# Designing an antibody Fv against a LytR C-terminal domain-containing protein

The target is a LytR C-terminal domain-containing protein from an Acidimicrobiaceae bacterium.

Target sequence: MRVANATTINGLAGKVTDFLAGKGYDVVAPVNANSYLSATTIYYAPGFLYSADSLAEDLALSPASVAPYSSSVPLNLPEEDITVLAGPDLSILANG

Starting Fv, numbered sequentially along each chain: VH: EVQLVQSGRGLVRPGGSLRLSCAASGFTFSDHHMSWVRQGPGMGLEWVSTIFKLGSIIYYVDSVKGRFTISRDNSKDTLFLHMTSLRAEDTAVYYCAKLSDTRKSTSAFESWGQGTLVTVSS VL: DIVMTQSPSTLSASVGDRVTITCRASQSLYKYVAWYQQKPGKAPKLLMYKADTLETGVPSRFSGSGSGTEFTLTISSLQTDDFATYYCQKAGDRPMTFGPGTKVEIK

Co-folded model of the target and the binder:
């Protein structure tokens, strides 16, 4: 999976990546998103809904944060099984 | 060795209630989503419910929604199914099952309990 | 809701036979299908996941293939231990629907 920074908070995607790696997730290098979001969205490929929901649970996010990949995803990286577009609601992970 | 040890058989009248338990050992229970799967007499397998590893996300098959409640106690490594408003069609062997680690792969039911027979009859 | 079907519903075979069981889904599952073996009076046992990946400890005579809406389980040379009912399942997403099963019997 990959984390993309969808905020102006420097290093947020890196901090979220480190947190998820510490939880045992296979995460690749983080990136910046193509746009900013007001809240985190977790995008999943077919067959990965339970994986995305598990990730939402670990991040203390609701299932409403989980959506299937679509043409509206602000990224050029459709090949990851899961992409986390980290929003300001994950800013606590940047402070720790 | 992974073990899922279930509560014993239950006999209940229609409209009655029953609570099933499933005691887990041999793995880190709080790292795994858990499910109940049932099998009617001479019938195939039917997924009933899933509870996620922290207990905050829960799904049910439509036929049991509002009647069954899945829960877990991660301090005691135990899964529960509280069944109410039981009907004859709920008669089945109920299996608890451990899902594979979703952090690394897609889910499958990689380990199963021995089953608990629930009979709903007058 | 997803409809899962299996064919045949019952299959008679002899030790040493090559056996093929088919599972079909009403919607694309991509590769996210699991296969289970169940013997009478026993809990199911996971054989395969992701359509073609063997579970640890499953004999190499079992193999799987497929993607999209059609999946197969193959036993290359049937053994006495393989007489059982086999279920496919939509995995990874809710509802986690099972196929109706295929019973493999002694001819």

All structures and binding outcomes here are computed predictions, not measurements.

## Round 1: heavy-chain T102→S and light-chain G92→D

Heavy-chain T102, in CDR-H3, packs against target Y50 and S51 and hydrogen-bonds to S51 and S54. Light-chain G92, in CDR-L3, makes a backbone hydrogen bond with target Y50.

The pair is predicted to improve binding and becomes the running best. Heavy-chain S102 holds target S54 through its backbone, light-chain D92 only grazes target L49 and Y50, and heavy-chain K104 gains a backbone bond to target S51. The loops seem to resettle, but neither swap can be credited alone.

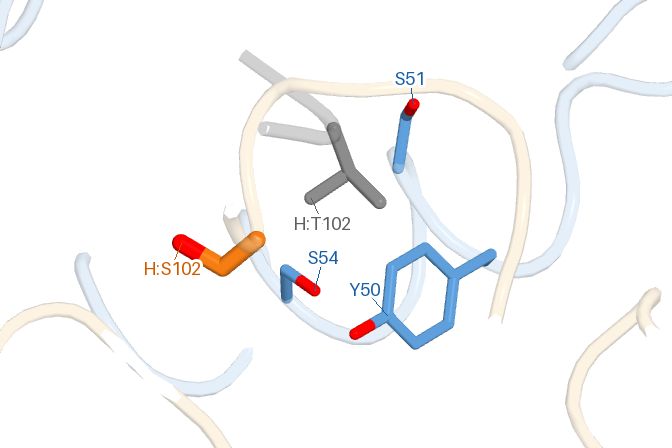
Heavy-chain T102→S beside target Y50, S51 and S54, with the old side chain gray, the new one orange and the target blue. Only one of the repeated predictions is pictured each time, with dashes for its possible hydrogen bonds; a bond that most other predictions lack is treated as absent in the text.

## Round 2: heavy-chain H33→A

In the running best, this CDR-H1 histidine rests against target Y50 and hydrogen-bonds to target S54.

Alanine outperforms it in silico and is carried forward. It still touches target Y50, while heavy-chain K53 takes up a bond to target S54 and heavy-chain I57 reaches target A56. Removing the ring may let CDR-H2 settle against the target helix.

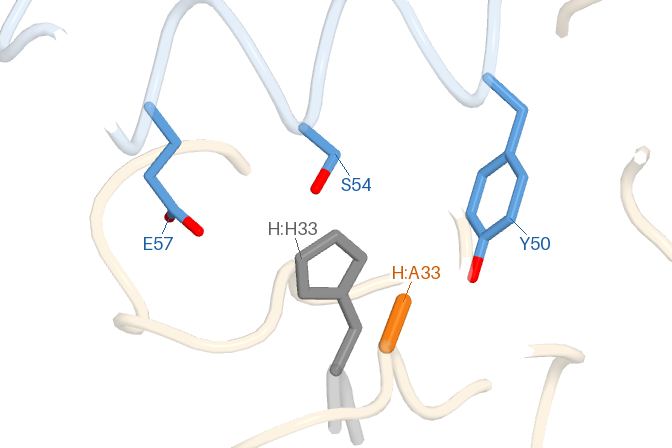
Heavy-chain H33→A with target Y50, S54 and E57.

## Round 3: heavy-chain I57→G

This CDR-H2 isoleucine lies against target A56, E57 and P63, and its backbone bonds to target E57.

The variant is predicted to bind more weakly and is dropped. Glycine keeps the backbone bond but loses the packing, suggesting that the hydrophobic side chain matters.

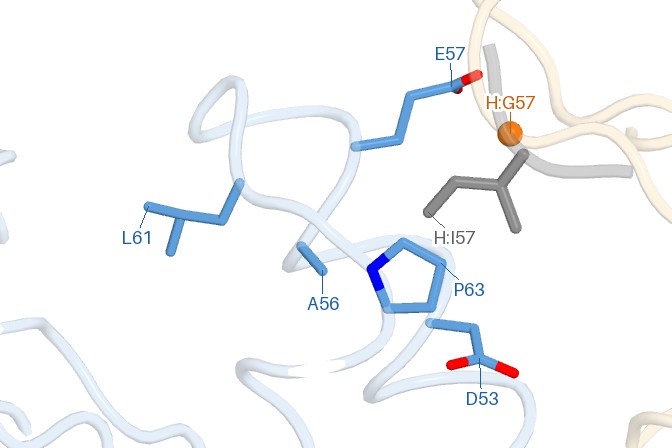
Heavy-chain I57→G with target A56, E57 and P63.

## Round 4: heavy-chain S102→T

The serine now touches target Y50 and hydrogen-bonds to target S51 and S54.

Restoring threonine underperforms the running best in silico, so serine stays. Threonine keeps those bonds and adds packing on target S51, but target Y50 loses its contact with heavy-chain A33 and its bond to the heavy-chain S100 backbone. The extra methyl may shift the fit around that tyrosine.

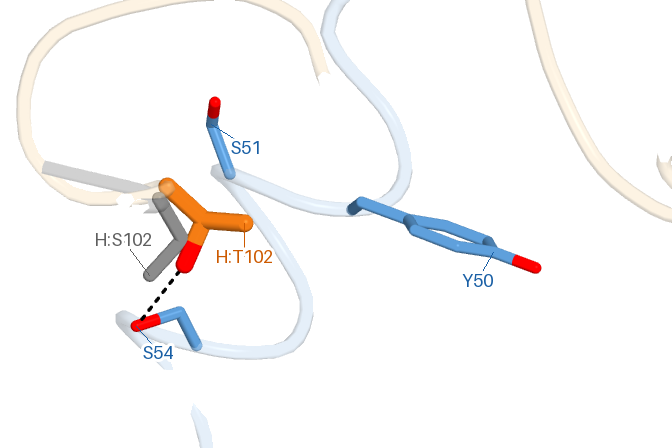
Heavy-chain S102→T with target Y50, S51 and S54.

## Round 5: heavy-chain I57→K

Lysine replaces the isoleucine covering target A56, E57 and P63.

By the model, this design is far less likely to bind, and it is discarded. No reliable pose emerges, so its contacts are unknown. Together with the glycine result, this suggests a need for nonpolar bulk, despite the acidic residues nearby.

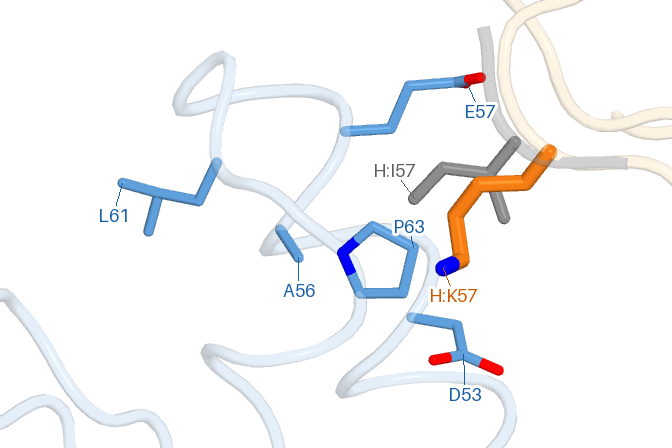
Heavy-chain I57→K with target D53, A56, E57 and P63.

## Round 6: heavy-chain F52→I and L54→F

In CDR-H2, heavy-chain F52 lies across target Y50, D53 and S54. Heavy-chain L54 touches target E57 and bonds to it through the backbone.

Together the swaps are predicted to destabilize the complex, and neither is kept. The isoleucine additionally reaches target E57 and the phenylalanine target D58, but heavy-chain A33 and S100 lose target Y50, and heavy-chain I57 loses target A56. These losses may outweigh the gains, though the swaps cannot be judged separately.

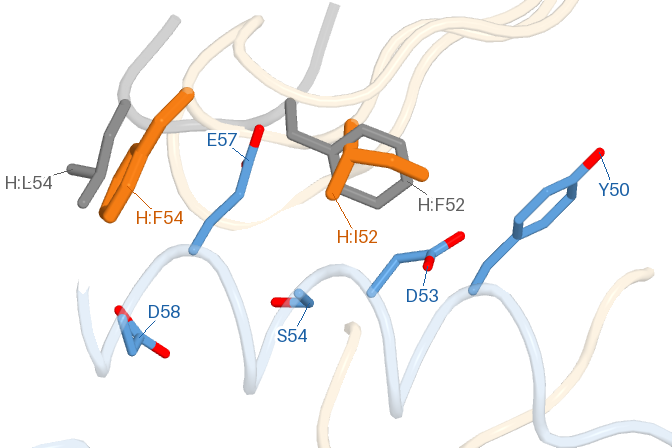
Heavy-chain F52→I and L54→F with target Y50, D53, S54, E57 and D58.

## Round 7: heavy-chain F52→K

This swap exchanges the ring over target Y50, D53 and S54 for a flexible, charged side chain.

It is predicted to impair binding severely, so phenylalanine remains. The model cannot place the Fv with confidence. Lysine probably cannot replace the ring's broad packing surface, and burying its charge would be costly.

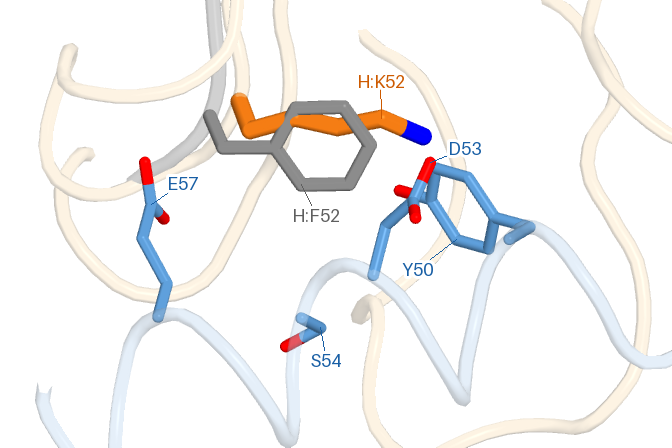
Heavy-chain F52→K with target Y50, D53, S54 and E57.

## Round 8: heavy-chain L54→E

The leucine touches target E57 and binds it through a backbone hydrogen bond.

Predicted binding is essentially unchanged, and the running best stands. Glutamate keeps both interactions, although heavy-chain S56 stops packing on target E57. Tolerance of an acid beside an acid suggests that this position works mainly through its backbone.

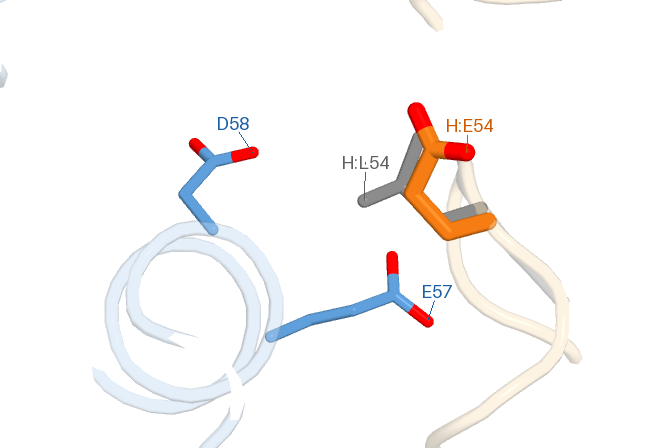
Heavy-chain L54→E with target E57 and D58.

## Round 9: heavy-chain K53→P

This CDR-H2 lysine hydrogen-bonds to target S54, makes a backbone bond to target E57 and forms a salt bridge with target D58.

Proline performs about equally in silico and is not adopted. It merely brushes target E57, but heavy-chain R103 now pairs with target D58, which may offset the losses.

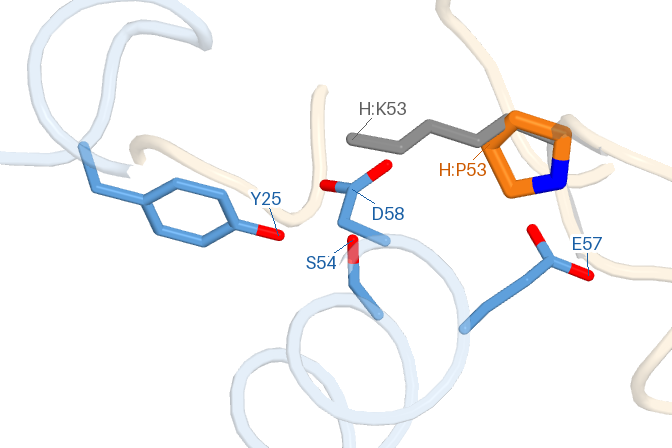
Heavy-chain K53→P with target S54, E57 and D58.

## Round 10: heavy-chain K53→Q

A neutral amide replaces the same lysine, the partner of target S54, E57 and D58.

The model finds binding about as likely as before, so lysine stays. Glutamine preserves the bonds to target S54 and E57, and heavy-chain R103 again takes over the salt bridge. Target D58 appears to accept a positive partner from either loop.

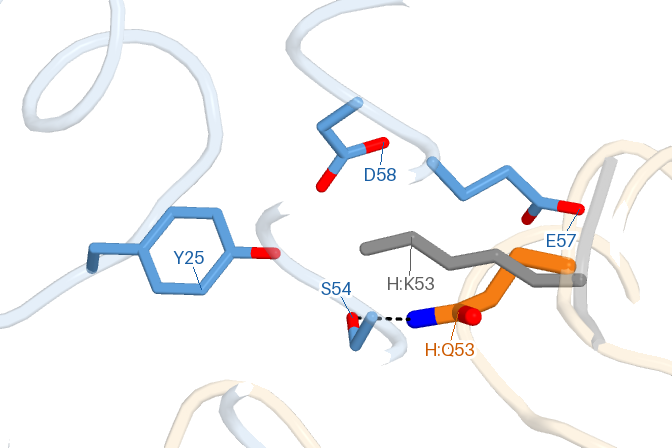
Heavy-chain K53→Q with target S54, E57 and D58.

## Round 11: heavy-chain S102→T and S107→Y

Both CDR-H3 serines touch target Y50, and heavy-chain S102 also bonds to target S51 and S54.

The combination is predicted to bind more weakly and is set aside. The new tyrosine packs against target L49 and Y50 and bonds to target D53. However, the threonine lacks the bond to target S54, and heavy-chain R103 lets go of target K23 and Y25. Threonine alone already underperformed in silico, so the tyrosine's own effect is unclear.

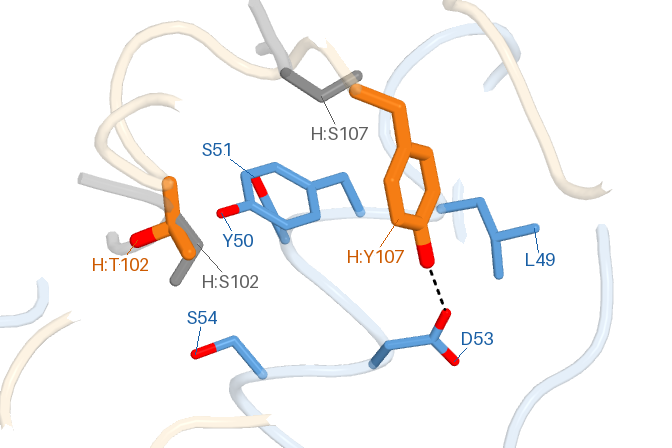
Heavy-chain S102→T and S107→Y with target L49, Y50, S51, D53 and S54.

## Round 12: heavy-chain R103→Y

This CDR-H3 arginine bonds to the backbone of target K23 and lies against the target loop residues G24 and Y25.

With tyrosine, the design is less likely to bind by the model, and arginine is retained. The same contacts persist, so they do not explain the result. Losing positive charge near target D58 is one possibility.

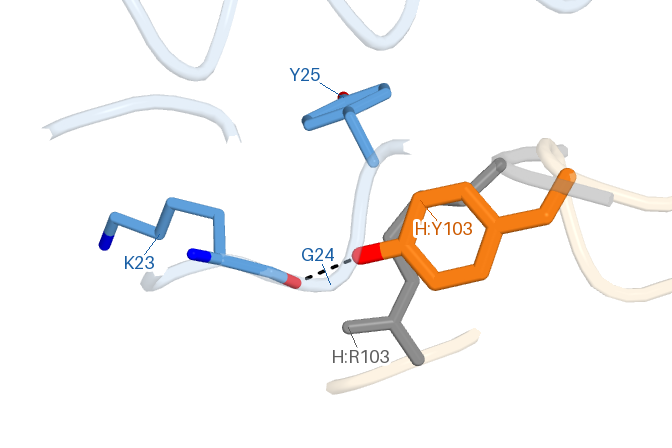
Heavy-chain R103→Y with target K23, G24 and Y25.

## Round 13: heavy-chain L99→F

This leucine, at the start of CDR-H3, packs against target Y50.

Phenylalanine is predicted to destabilize the complex and is not kept. It touches the same tyrosine, leaving no obvious cause in the contacts, though the larger ring may fit less well.

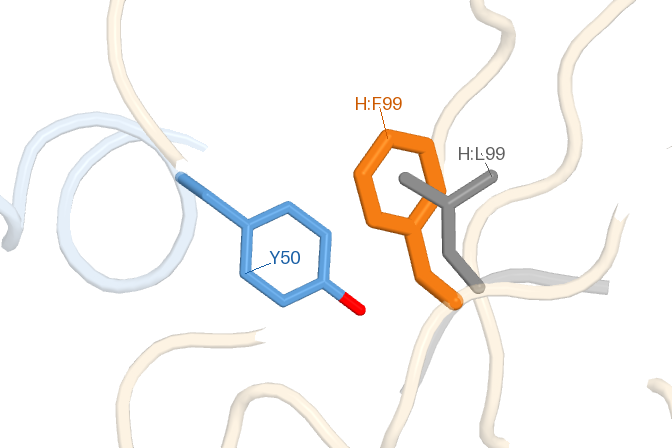
Heavy-chain L99→F with target Y50.

## Round 14: heavy-chain L99→D

An acid replaces the same leucine beside target Y50.

It underperforms in silico, leaving the running best intact. Aspartate touches and hydrogen-bonds to target Y50, but heavy-chain A33 and S100 lose their hold on that residue. Given the phenylalanine result, the site seems to favor leucine's shape as well as its nonpolar character.

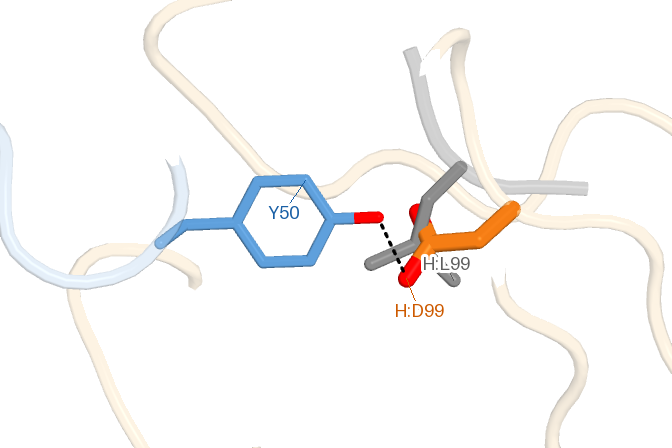
Heavy-chain L99→D with target Y50.

## Round 15: heavy-chain S102→G and K104→N

Heavy-chain S102 contacts target Y50, S51 and S54, while heavy-chain K104 has no persistent target partner.

The pair leaves predicted binding about level and is not carried forward. Glycine only skims those target residues, while the asparagine backbone bonds to target S51. One swap may compensate for the other.

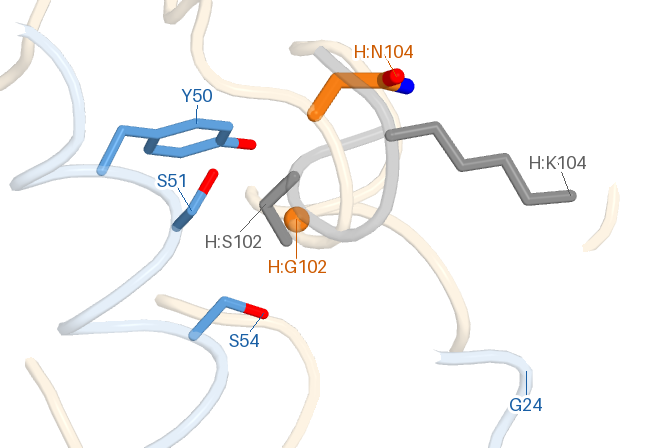
Heavy-chain S102→G and K104→N with target Y50, S51 and S54.

## Round 16: light-chain P95→I

This CDR-L3 proline makes no lasting contact with the target.

The variant is predicted to bind much more tightly and becomes the running best. Isoleucine has no steady target contact either, but neighboring light-chain R94 gains a hydrogen bond to the backbone of target P63. Removing proline's backbone constraint may let the loop position that arginine better.

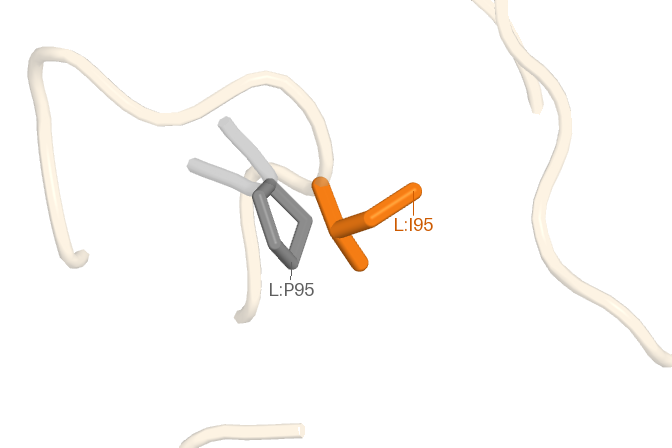
Light-chain P95→I, with no target residue close enough to be drawn.

## The final design

The overall best carries heavy-chain H33→A and T102→S with light-chain G92→D and P95→I. It far outperforms the starting Fv in silico, with a confidently modelled interface.

Final sequences: VH: EVQLVQSGRGLVRPGGSLRLSCAASGFTFSDHAMSWVRQGPGMGLEWVSTIFKLGSIIYYVDSVKGRFTISRDNSKDTLFLHMTSLRAEDTAVYYCAKLSDSRKSTSAFESWGQGTLVTVSS VL: DIVMTQSPSTLSASVGDRVTITCRASQSLYKYVAWYQQKPGKAPKLLMYKADTLETGVPSRFSGSGSGTEFTLTISSLQTDDFATYYCQKADDRIMTFGPGTKVEIK

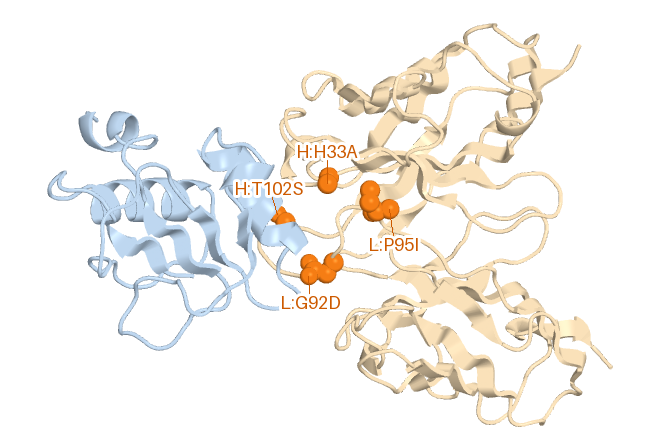
The final complex, with the target pale blue, the binder pale orange and side chains that differ from the start as orange spheres.

## What the predictions favor against this target

The modelled interface centers on the target helix from L49 to D58. Around target Y50, the predictions favor small side chains at heavy-chain 33 and 102, leucine at heavy-chain 99 and phenylalanine at heavy-chain 52. Heavy-chain 57 favors a hydrophobic side chain against target E57 and P63.

Target E57 is held largely by the backbone of heavy-chain 53 to 57, and heavy-chain 53 and 54 tolerate quite different side chains. Arginine is preferred to tyrosine at heavy-chain 103, where it reaches target K23 to Y25 and can also pair with target D58.

In the final model, light-chain Y30 and Y32 cover target P46, and light-chain D92 bonds to the target backbone from G47 to L49. Light-chain R94 engages target D53 and P63, with isoleucine strongly favored over proline beside it at light-chain 95.

The predictions argue most strongly against lysine at heavy-chain 52 or 57, however acidic the target helix looks. They also disfavor glycine at heavy-chain 57, threonine at heavy-chain 102, and phenylalanine or aspartate at heavy-chain 99. New contacts are no guarantee of better predicted binding, especially when existing ones around target Y50 are lost.